# Editing an antibody Fv against an ATP-cone domain

The starting design was an antibody Fv with no dependable predicted position on its target, an ATP-cone domain-containing protein from Culicoidibacter larvae. All structures and changes in binding described here were predicted by computer, not observed.

Target: MSLTVYYHEVIKRDGLRERFDVIKIVNAIQKAAWATGTELDYEVVQQKITAPIERAVTERAMQVEEIQDMVEVALMQEYPKVAKAYILYRDTRNRERAKREAAREQNR

Starting design: VH: EVKLVESGGGLVKPGGSLKLSCTASGITFSHYYMSWVRQIPEKRLEWVASIAYGGVTFYPDSVKGRFTISRDNVRNILYLQMSSLRSEDTALYYCARRSTLDYWGQGTLVTVSS VL: DIVMTQAAFSNPVTLGTSASISCRSTKSLLDGDGDLYLYWYLQKPGQSPQLLIYQGSKRHSGVPDRFSSSGSGTDFTLRISRVEAEDVGVYYCAQNYEGRLTFGGGTKLEIK

A model of the two together, with the target as the first chain:
Amino acid sequence: MSLTVYYHEVIKRDGLRERFDVIKIVNAIQKAAWATGTELDYEVVQQKITAPIERAVTERAMQVEEIQDMVEVALMQEYPKVAKAYILYRDTRNRERAKREAAREQNR
Amino acid sequence: EVKLVESGGGLVKPGGSLKLSCTASGITFSHYYMSWVRQIPEKRLEWVASIAYGGVTFYPDSVKGRFTISRDNVRNILYLQMSSLRSEDTALYYCARRSTLDYWGQGTLVTVSS
Amino acid sequence: DIVMTQAAFSNPVTLGTSASISCRSTKSLLDGDGDLYLYWYLQKPGQSPQLLIYQGSKRHSGVPDRFSSSGSGTDFTLRISRVEAEDVGVYYCAQNYEGRLTFGGGTKLEIK
């Protein structure tokens, strides 16, 4: 079983594993950039943001939250306005998820 | 040099569908934010769709659900799939590069009429 | 949506003099960092629009320095010094402050 450990996987919040998909990261960054009127430079995003994450995922399976933390740090260095929007989106989604989980616990 | 050429315009009845194309040369199309913008002659320009590199798309409410922007990065072609067309969609449709719209094509005319 | 408003016509100008074209937005286009999300385009007769000014005051490559843009967060002016015959056309302002691009109705520049 350990002979087939794949380091191109993301461990989601529910513990399930899925294949790492860099396009999901790019799309999330682009949504934040659009909200701030910012056009992202392809080479900067590739070299400074996505390539380091792709390398890290190749070396070990990573939690979604670890990947999000890496994105936020890299964005703050290259595109601070986009980073603020990205962090706010992530915070809003985390709060909504927590509300849904609390509601489900009460209804059991 | 950067060159954008739209095609696929024509006459279509209300409720019909049409697919526009924009071909590009002189750029690596997949690396750019691309948009469709439309114009009724001597009237206001109106943004109708954008696609960022990586494939995420944006639309105003006036066309959301009816128009789909897409692209073929291998062939360097931008598309606008239009459906449920209305008379108010009659316009000259331009493709344009970047969020600044720094290059525009010549436009392709769409006429929606009974 | 942010509405951009322009008069349909400018006052006709004599060649070689200055012209001004006004634009107003319903919301400030100035963010907390001092960036201005304002654009200007020129559509010459029979042509597609071309970019003149981006990010409030930056001239696009190849645009002469006789074109300049100024303004507050909601009131903007495109100034053309030493107007030439090739400057004839319709000038559009536009904004993408919150990502949703909107254009003014255009102002036609006329020569006396």

Numbering runs sequentially along each chain, without an antibody scheme. Binder residues are marked VH or VL.

## 1. VH H31E

The first round replaced VH His31 in CDR-H1, which had no assignable target contact, with negatively charged glutamate. The variant came out behind the starting design in the prediction. Its placement remained uncertain, so no contact explained the loss.

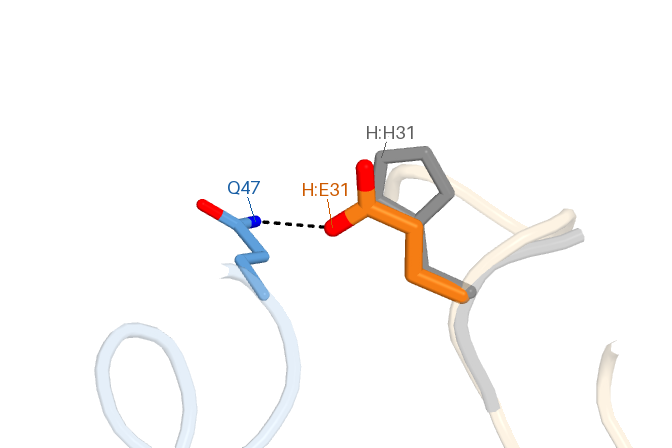
VH H31E near target Gln47, with the old binder overlaid on the new pose, the old side chain gray, the new one orange and target residues blue. In every panel, a dashed line is a polar contact in that particular model; only those that persist from model to model count as bonds in the text.

## 2. VL Y37H

VL Tyr37 in CDR-L1, with no known partner, became histidine, a smaller and more polar ring. The predicted effect was negative, and tyrosine stayed. The Fv still lacked a definite site.

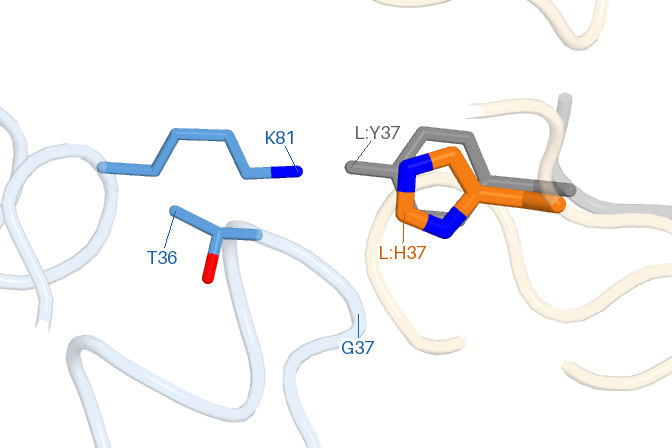
VL Y37H with target Thr36, Gly37 and Lys81.

## 3. VH G55A/S99D

These edits added a methyl group at VH Gly55 in CDR-H2 and a charge at VH Ser99 in CDR-H3, neither of which had established contacts. The variant was expected to be a weaker binder than the start. No reliable interface emerged, and the two effects could not be separated.

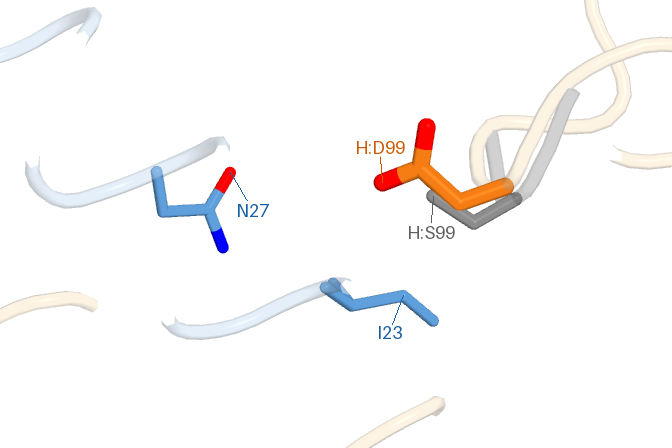
VH S99D near target Ile23 and Asn27, with the old binder overlaid on the new pose.

## 4. VL Y37D

VL Tyr37, still without a known partner, became aspartate. This design came out behind in the prediction, and its position was unresolved. Since histidine also lost, the large tyrosine ring may have been useful here.

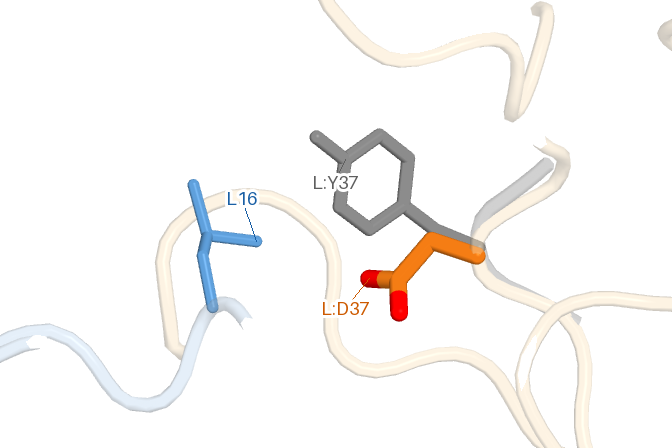
VL Y37D near target Leu16, with the old binder overlaid on the new pose.

## 5. VL E98L

Hydrophobic leucine replaced acidic VL Glu98 in CDR-L3, whose contacts were undefined. Binding was expected to be weaker than for the start. The modelled complex was too uncertain to show why.

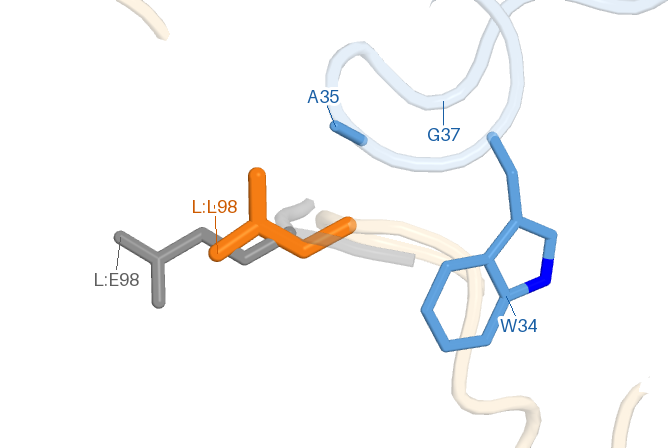
VL E98L with target Trp34, Ala35 and Gly37.

## 6. VH G54R / VL D31S

VH Gly54 in CDR-H2 became arginine and VL Asp31 in CDR-L1 became serine; neither had a clear partner. The predicted effect was negative, and the Fv remained unplaced. Both edits shifted its charge in the positive direction, but neither could be blamed individually.

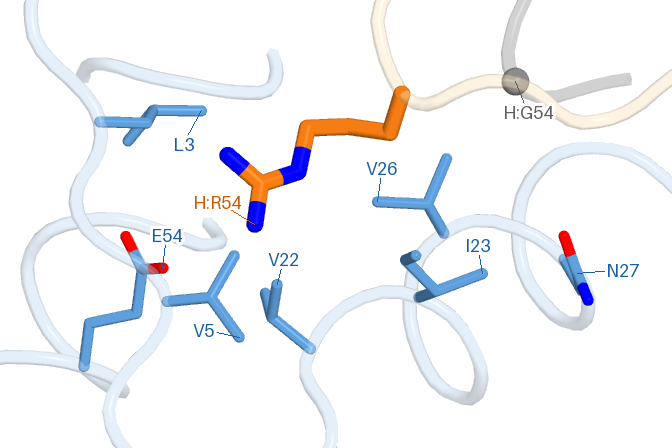
VH G54R with target residues including Val22, Ile23, Val26 and Asn27.

## 7. VH G55R/F58I

In CDR-H2, whose contacts were unknown, flexible VH Gly55 became bulky arginine and aromatic VH Phe58 became branched isoleucine. The pair came out behind the start in the prediction. There was no trustworthy interface to interpret.

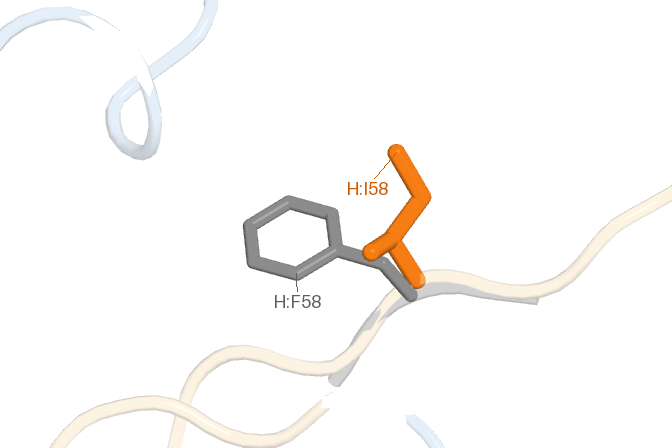
VH F58I, with the old binder overlaid on the new pose and no target residue close enough to draw.

## 8. VH R98E

This edit reversed the charge of VH Arg98 in CDR-H3, which had no identified partner. The result was expected to be a weaker binder, so arginine stayed. Placement was again doubtful, leaving the cause open.

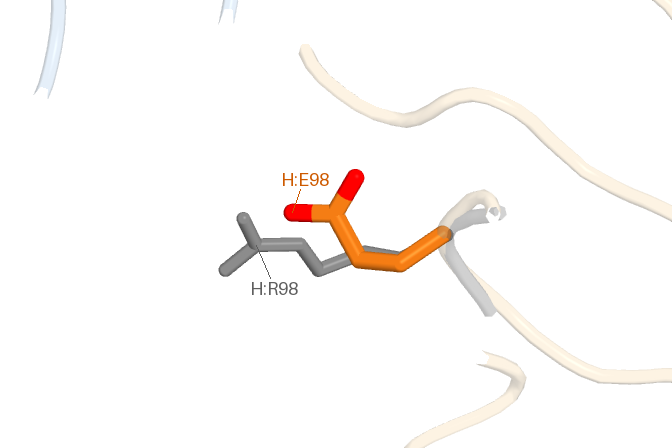
VH R98E, with the old binder overlaid on the new pose and no target residue within drawing range.

## 9. VL Y97L

VL Tyr97 in CDR-L3, with no defined contacts, traded its ring and hydroxyl for a leucine side chain. The prediction put this variant behind the start. It offered no dependable contacts to explain the difference.

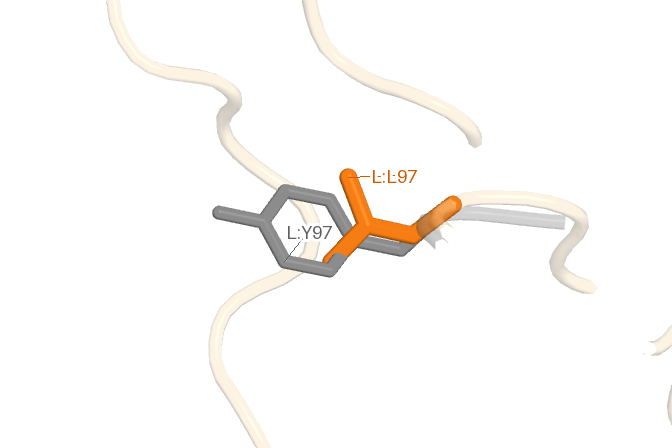
VL Y97L, with the old binder overlaid on the new pose and no target residue near enough to show.

## 10. VH Y53M

Flexible methionine replaced the rigid ring of VH Tyr53 in CDR-H2, whose partners were undetermined. The predicted effect was negative. An aromatic shape may have mattered, although the Fv's position stayed unclear.

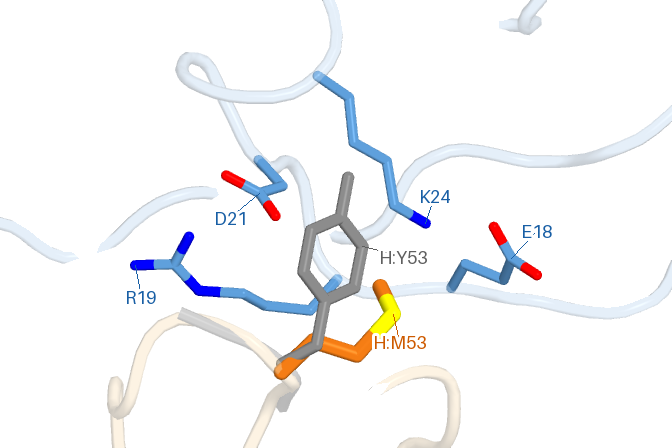
VH Y53M near target Glu18, Arg19, Asp21 and Lys24, with the old binder overlaid on the new pose.

## 11. VL E98W/G99M

Large hydrophobic residues replaced VL Glu98 and Gly99 in CDR-L3, neither with known contacts. The variant was expected to bind more weakly, leaving the start as the best design so far. No firm site appeared. As in round 5, losing the acid may have hurt, though here it was not tested alone.

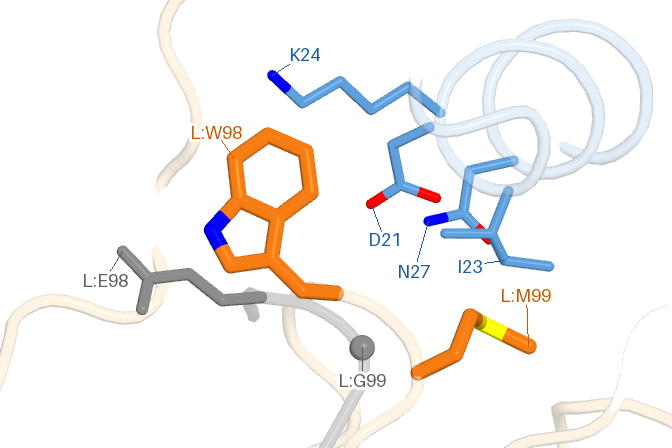
VL E98W/G99M near target Asp21, Ile23, Lys24 and Asn27, with the old binder overlaid on the new pose.

## 12. VL R100D

VL Arg100 in CDR-L3, with no assignable partner, became the shorter, oppositely charged aspartate. This design came out far ahead in the prediction and became the best design so far.

The Fv now had a defined position, in which VL Asp100 formed a hydrogen bond with target Trp34. A carboxylate suits the indole NH of tryptophan. However, removing a long, positive side chain or reversing the local charge may have mattered more than that bond.

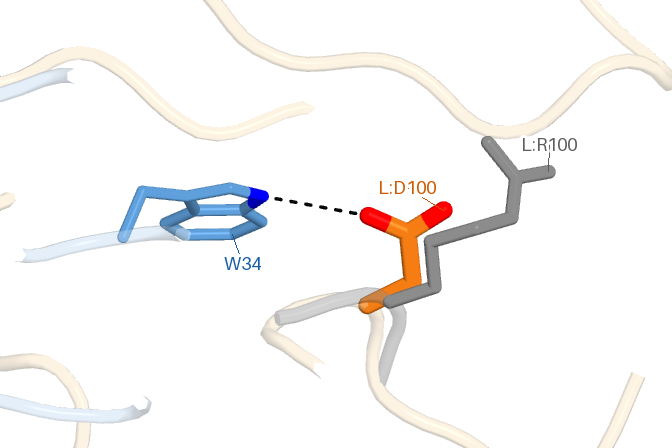
VL R100D with target Trp34.

## 13. VH Y53F

VH Tyr53, which rested against target Tyr42, lost its hydroxyl to become phenylalanine. The predicted effect was large and positive, and the edit was carried forward with VL R100D.

VH Phe53 nestled against target Leu40, Asp41, Tyr42 and Val45. VH Tyr33 exchanged a hydrogen bond from its own backbone to target Glu39 for one to the backbone of target Leu40, and VH Ser99 shifted its packing from target Glu39 to Trp34. Without a polar hydroxyl to bury, the ring probably fitted this largely hydrophobic patch better. Methionine's loss in round 10, on a different background, suggested that hydrophobicity alone was insufficient.

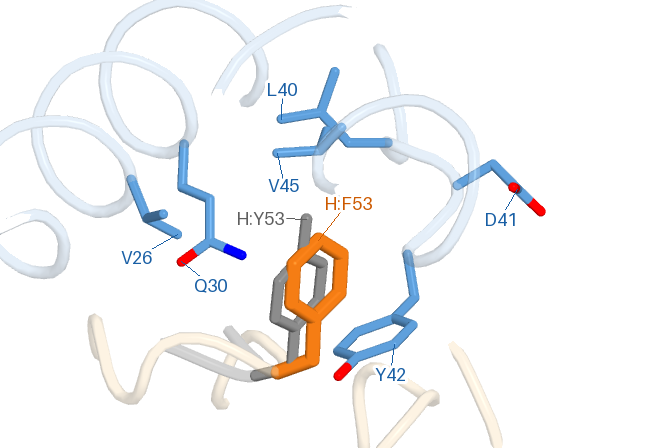
VH Y53F with target Val26, Gln30, Leu40, Asp41, Tyr42 and Val45.

## 14. VH F53Y / VL Y97V

VH Phe53, seated in that patch, regained its hydroxyl, while VL Tyr97, which grazed target Ala35, Thr36 and Gly37, became valine. The variant was expected to be a much weaker binder than the best design so far and was dropped.

VH Tyr53 kept only target Tyr42, whereas VL Val97 brushed the same residues as before. The bond from VH Tyr33 to target Leu40 and the contact of VH Ser99 with target Trp34 disappeared. New packing of VL Asp31 against target Lys81 and VL Leu101 against target Trp34 did not compensate. Given round 13, the hydroxyl was a likely cause, though valine may have contributed.

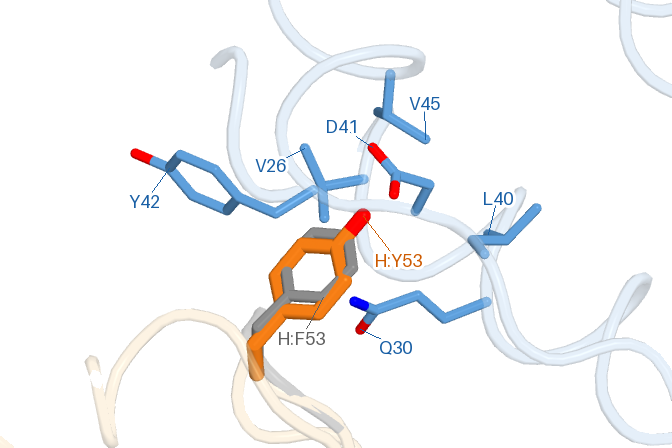
VH F53Y with target Val26, Gln30, Leu40, Asp41, Tyr42 and Val45.

## 15. VH Y33L/A52G

VH Tyr33 in CDR-H1, which lay against target Glu39 and hydrogen-bonded to the target's Leu40 backbone, became leucine. VH Ala52 in CDR-H2, which touched target Gln30, became glycine. The pair came out ahead in the prediction, and both edits were kept.

VH Leu33 met target Trp34, while VH Gly52 only skimmed target Gln30. The backbones of VH Gly54 and Val56 gained hydrogen bonds to target Asn27, and VH Val56 settled against target Gln30. In exchange, VH Gly54 lost its backbone bond to target Gln30, VH Phe53 left target Asp41, and VH Ser99 left target Trp34. The smaller residues may have let CDR-H2 reseat along the helix, but neither edit was tested alone.

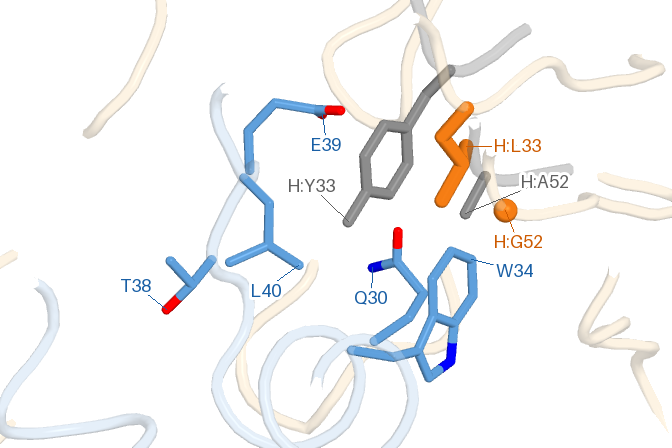
VH Y33L/A52G with target Gln30, Trp34, Thr38, Glu39 and Leu40.

## 16. VH F58P / VL D31N

Proline replaced VH Phe58, which lay across target Gln30, Lys31 and Trp34, and asparagine replaced VL Asp31, which formed a salt bridge with target Lys81. The predicted effect was strongly negative, and neither edit was kept.

The Fv could no longer be placed reliably. Proline removes a broad aromatic surface and constrains the backbone, while neutral asparagine cannot form a salt bridge. Either change, or both, could have undone the interface.

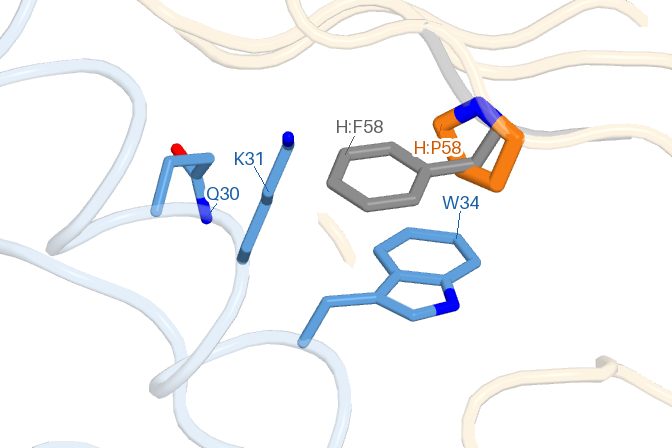
VH F58P near target Gln30, Lys31 and Trp34, with the variant overlaid on the earlier design's pose.

## 17. VL Y97H/D100E

VL Tyr97, in light contact with target Ala35, Thr36 and Gly37, became histidine. VL Asp100, hydrogen-bonded to target Trp34, became the longer glutamate. The variant came out about level in the prediction, and the best design so far was retained.

VL His97 had no consistent partner, VL Glu100 merely brushed target Trp34, and VL Asp35 gained packing against target Lys81. This suggested that the charge at VL position 100 mattered more than its hydrogen bond, although the changes could have offset each other.

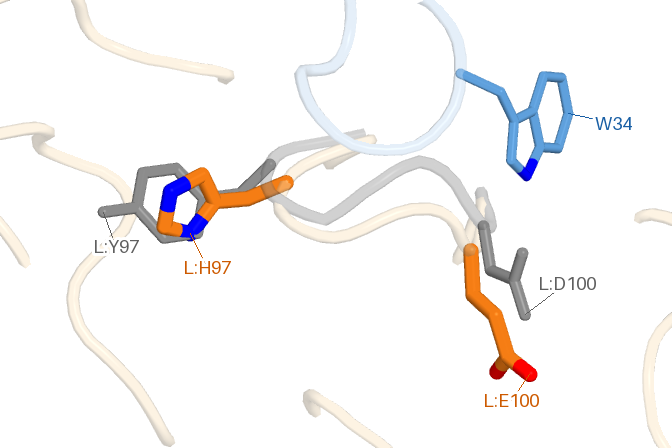
VL Y97H/D100E with target Trp34.

## The final design and what the target wants

The overall best came from round 15 and carried VH Y33L/A52G/Y53F and VL R100D. It had a confidently modelled interface and was expected to be a much stronger binder than the start.

Final design: VH: EVKLVESGGGLVKPGGSLKLSCTASGITFSHYLMSWVRQIPEKRLEWVASIGFGGVTFYPDSVKGRFTISRDNVRNILYLQMSSLRSEDTALYYCARRSTLDYWGQGTLVTVSS VL: DIVMTQAAFSNPVTLGTSASISCRSTKSLLDGDGDLYLYWYLQKPGQSPQLLIYQGSKRHSGVPDRFSSSGSGTDFTLRISRVEAEDVGVYYCAQNYEGDLTFGGGTKLEIK

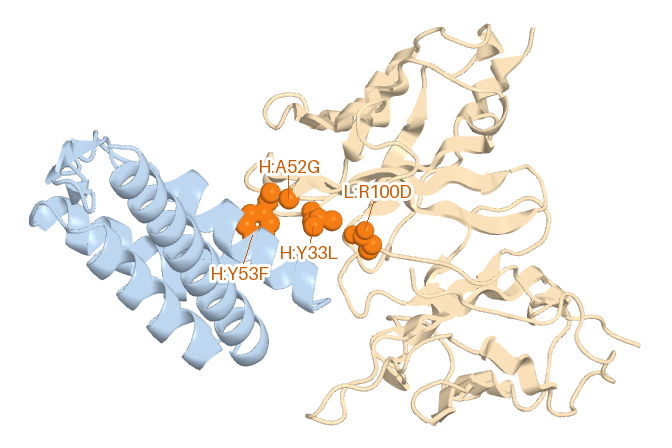
The whole final complex, with the target pale blue, the binder pale orange and side chains that differ from the start as orange spheres.

The predictions favored a largely hydrophobic cradle for target Trp34, formed by VH Leu33, Trp47, Ser50 and Phe58 and VL Leu101, with an acid beside it at VL position 100. They also favored phenylalanine at VH position 53, against target Val26, Leu40, Tyr42 and Val45, with VH His31 also meeting target Tyr42.

Polar contacts, none tested in isolation on this interface, completed the site. The backbones of VH Gly54 and Val56 hydrogen-bonded to target Asn27, while VH Ser99 and Thr100 bonded to target Glu39, which lay against VH Arg98. VL Asn96 bonded to the backbone of target Gly37, flanked by VL Tyr37. Acidic VL Asp31, Asp33 and Asp35 formed salt bridges with target Lys81.

The predictions argued against arginine at VL position 100, a hydroxyl on the ring at VH position 53, and replacing VL Tyr37 with histidine or aspartate. They favored keeping the ring of VH Phe58 and the charge of VL Asp31 over removing both together.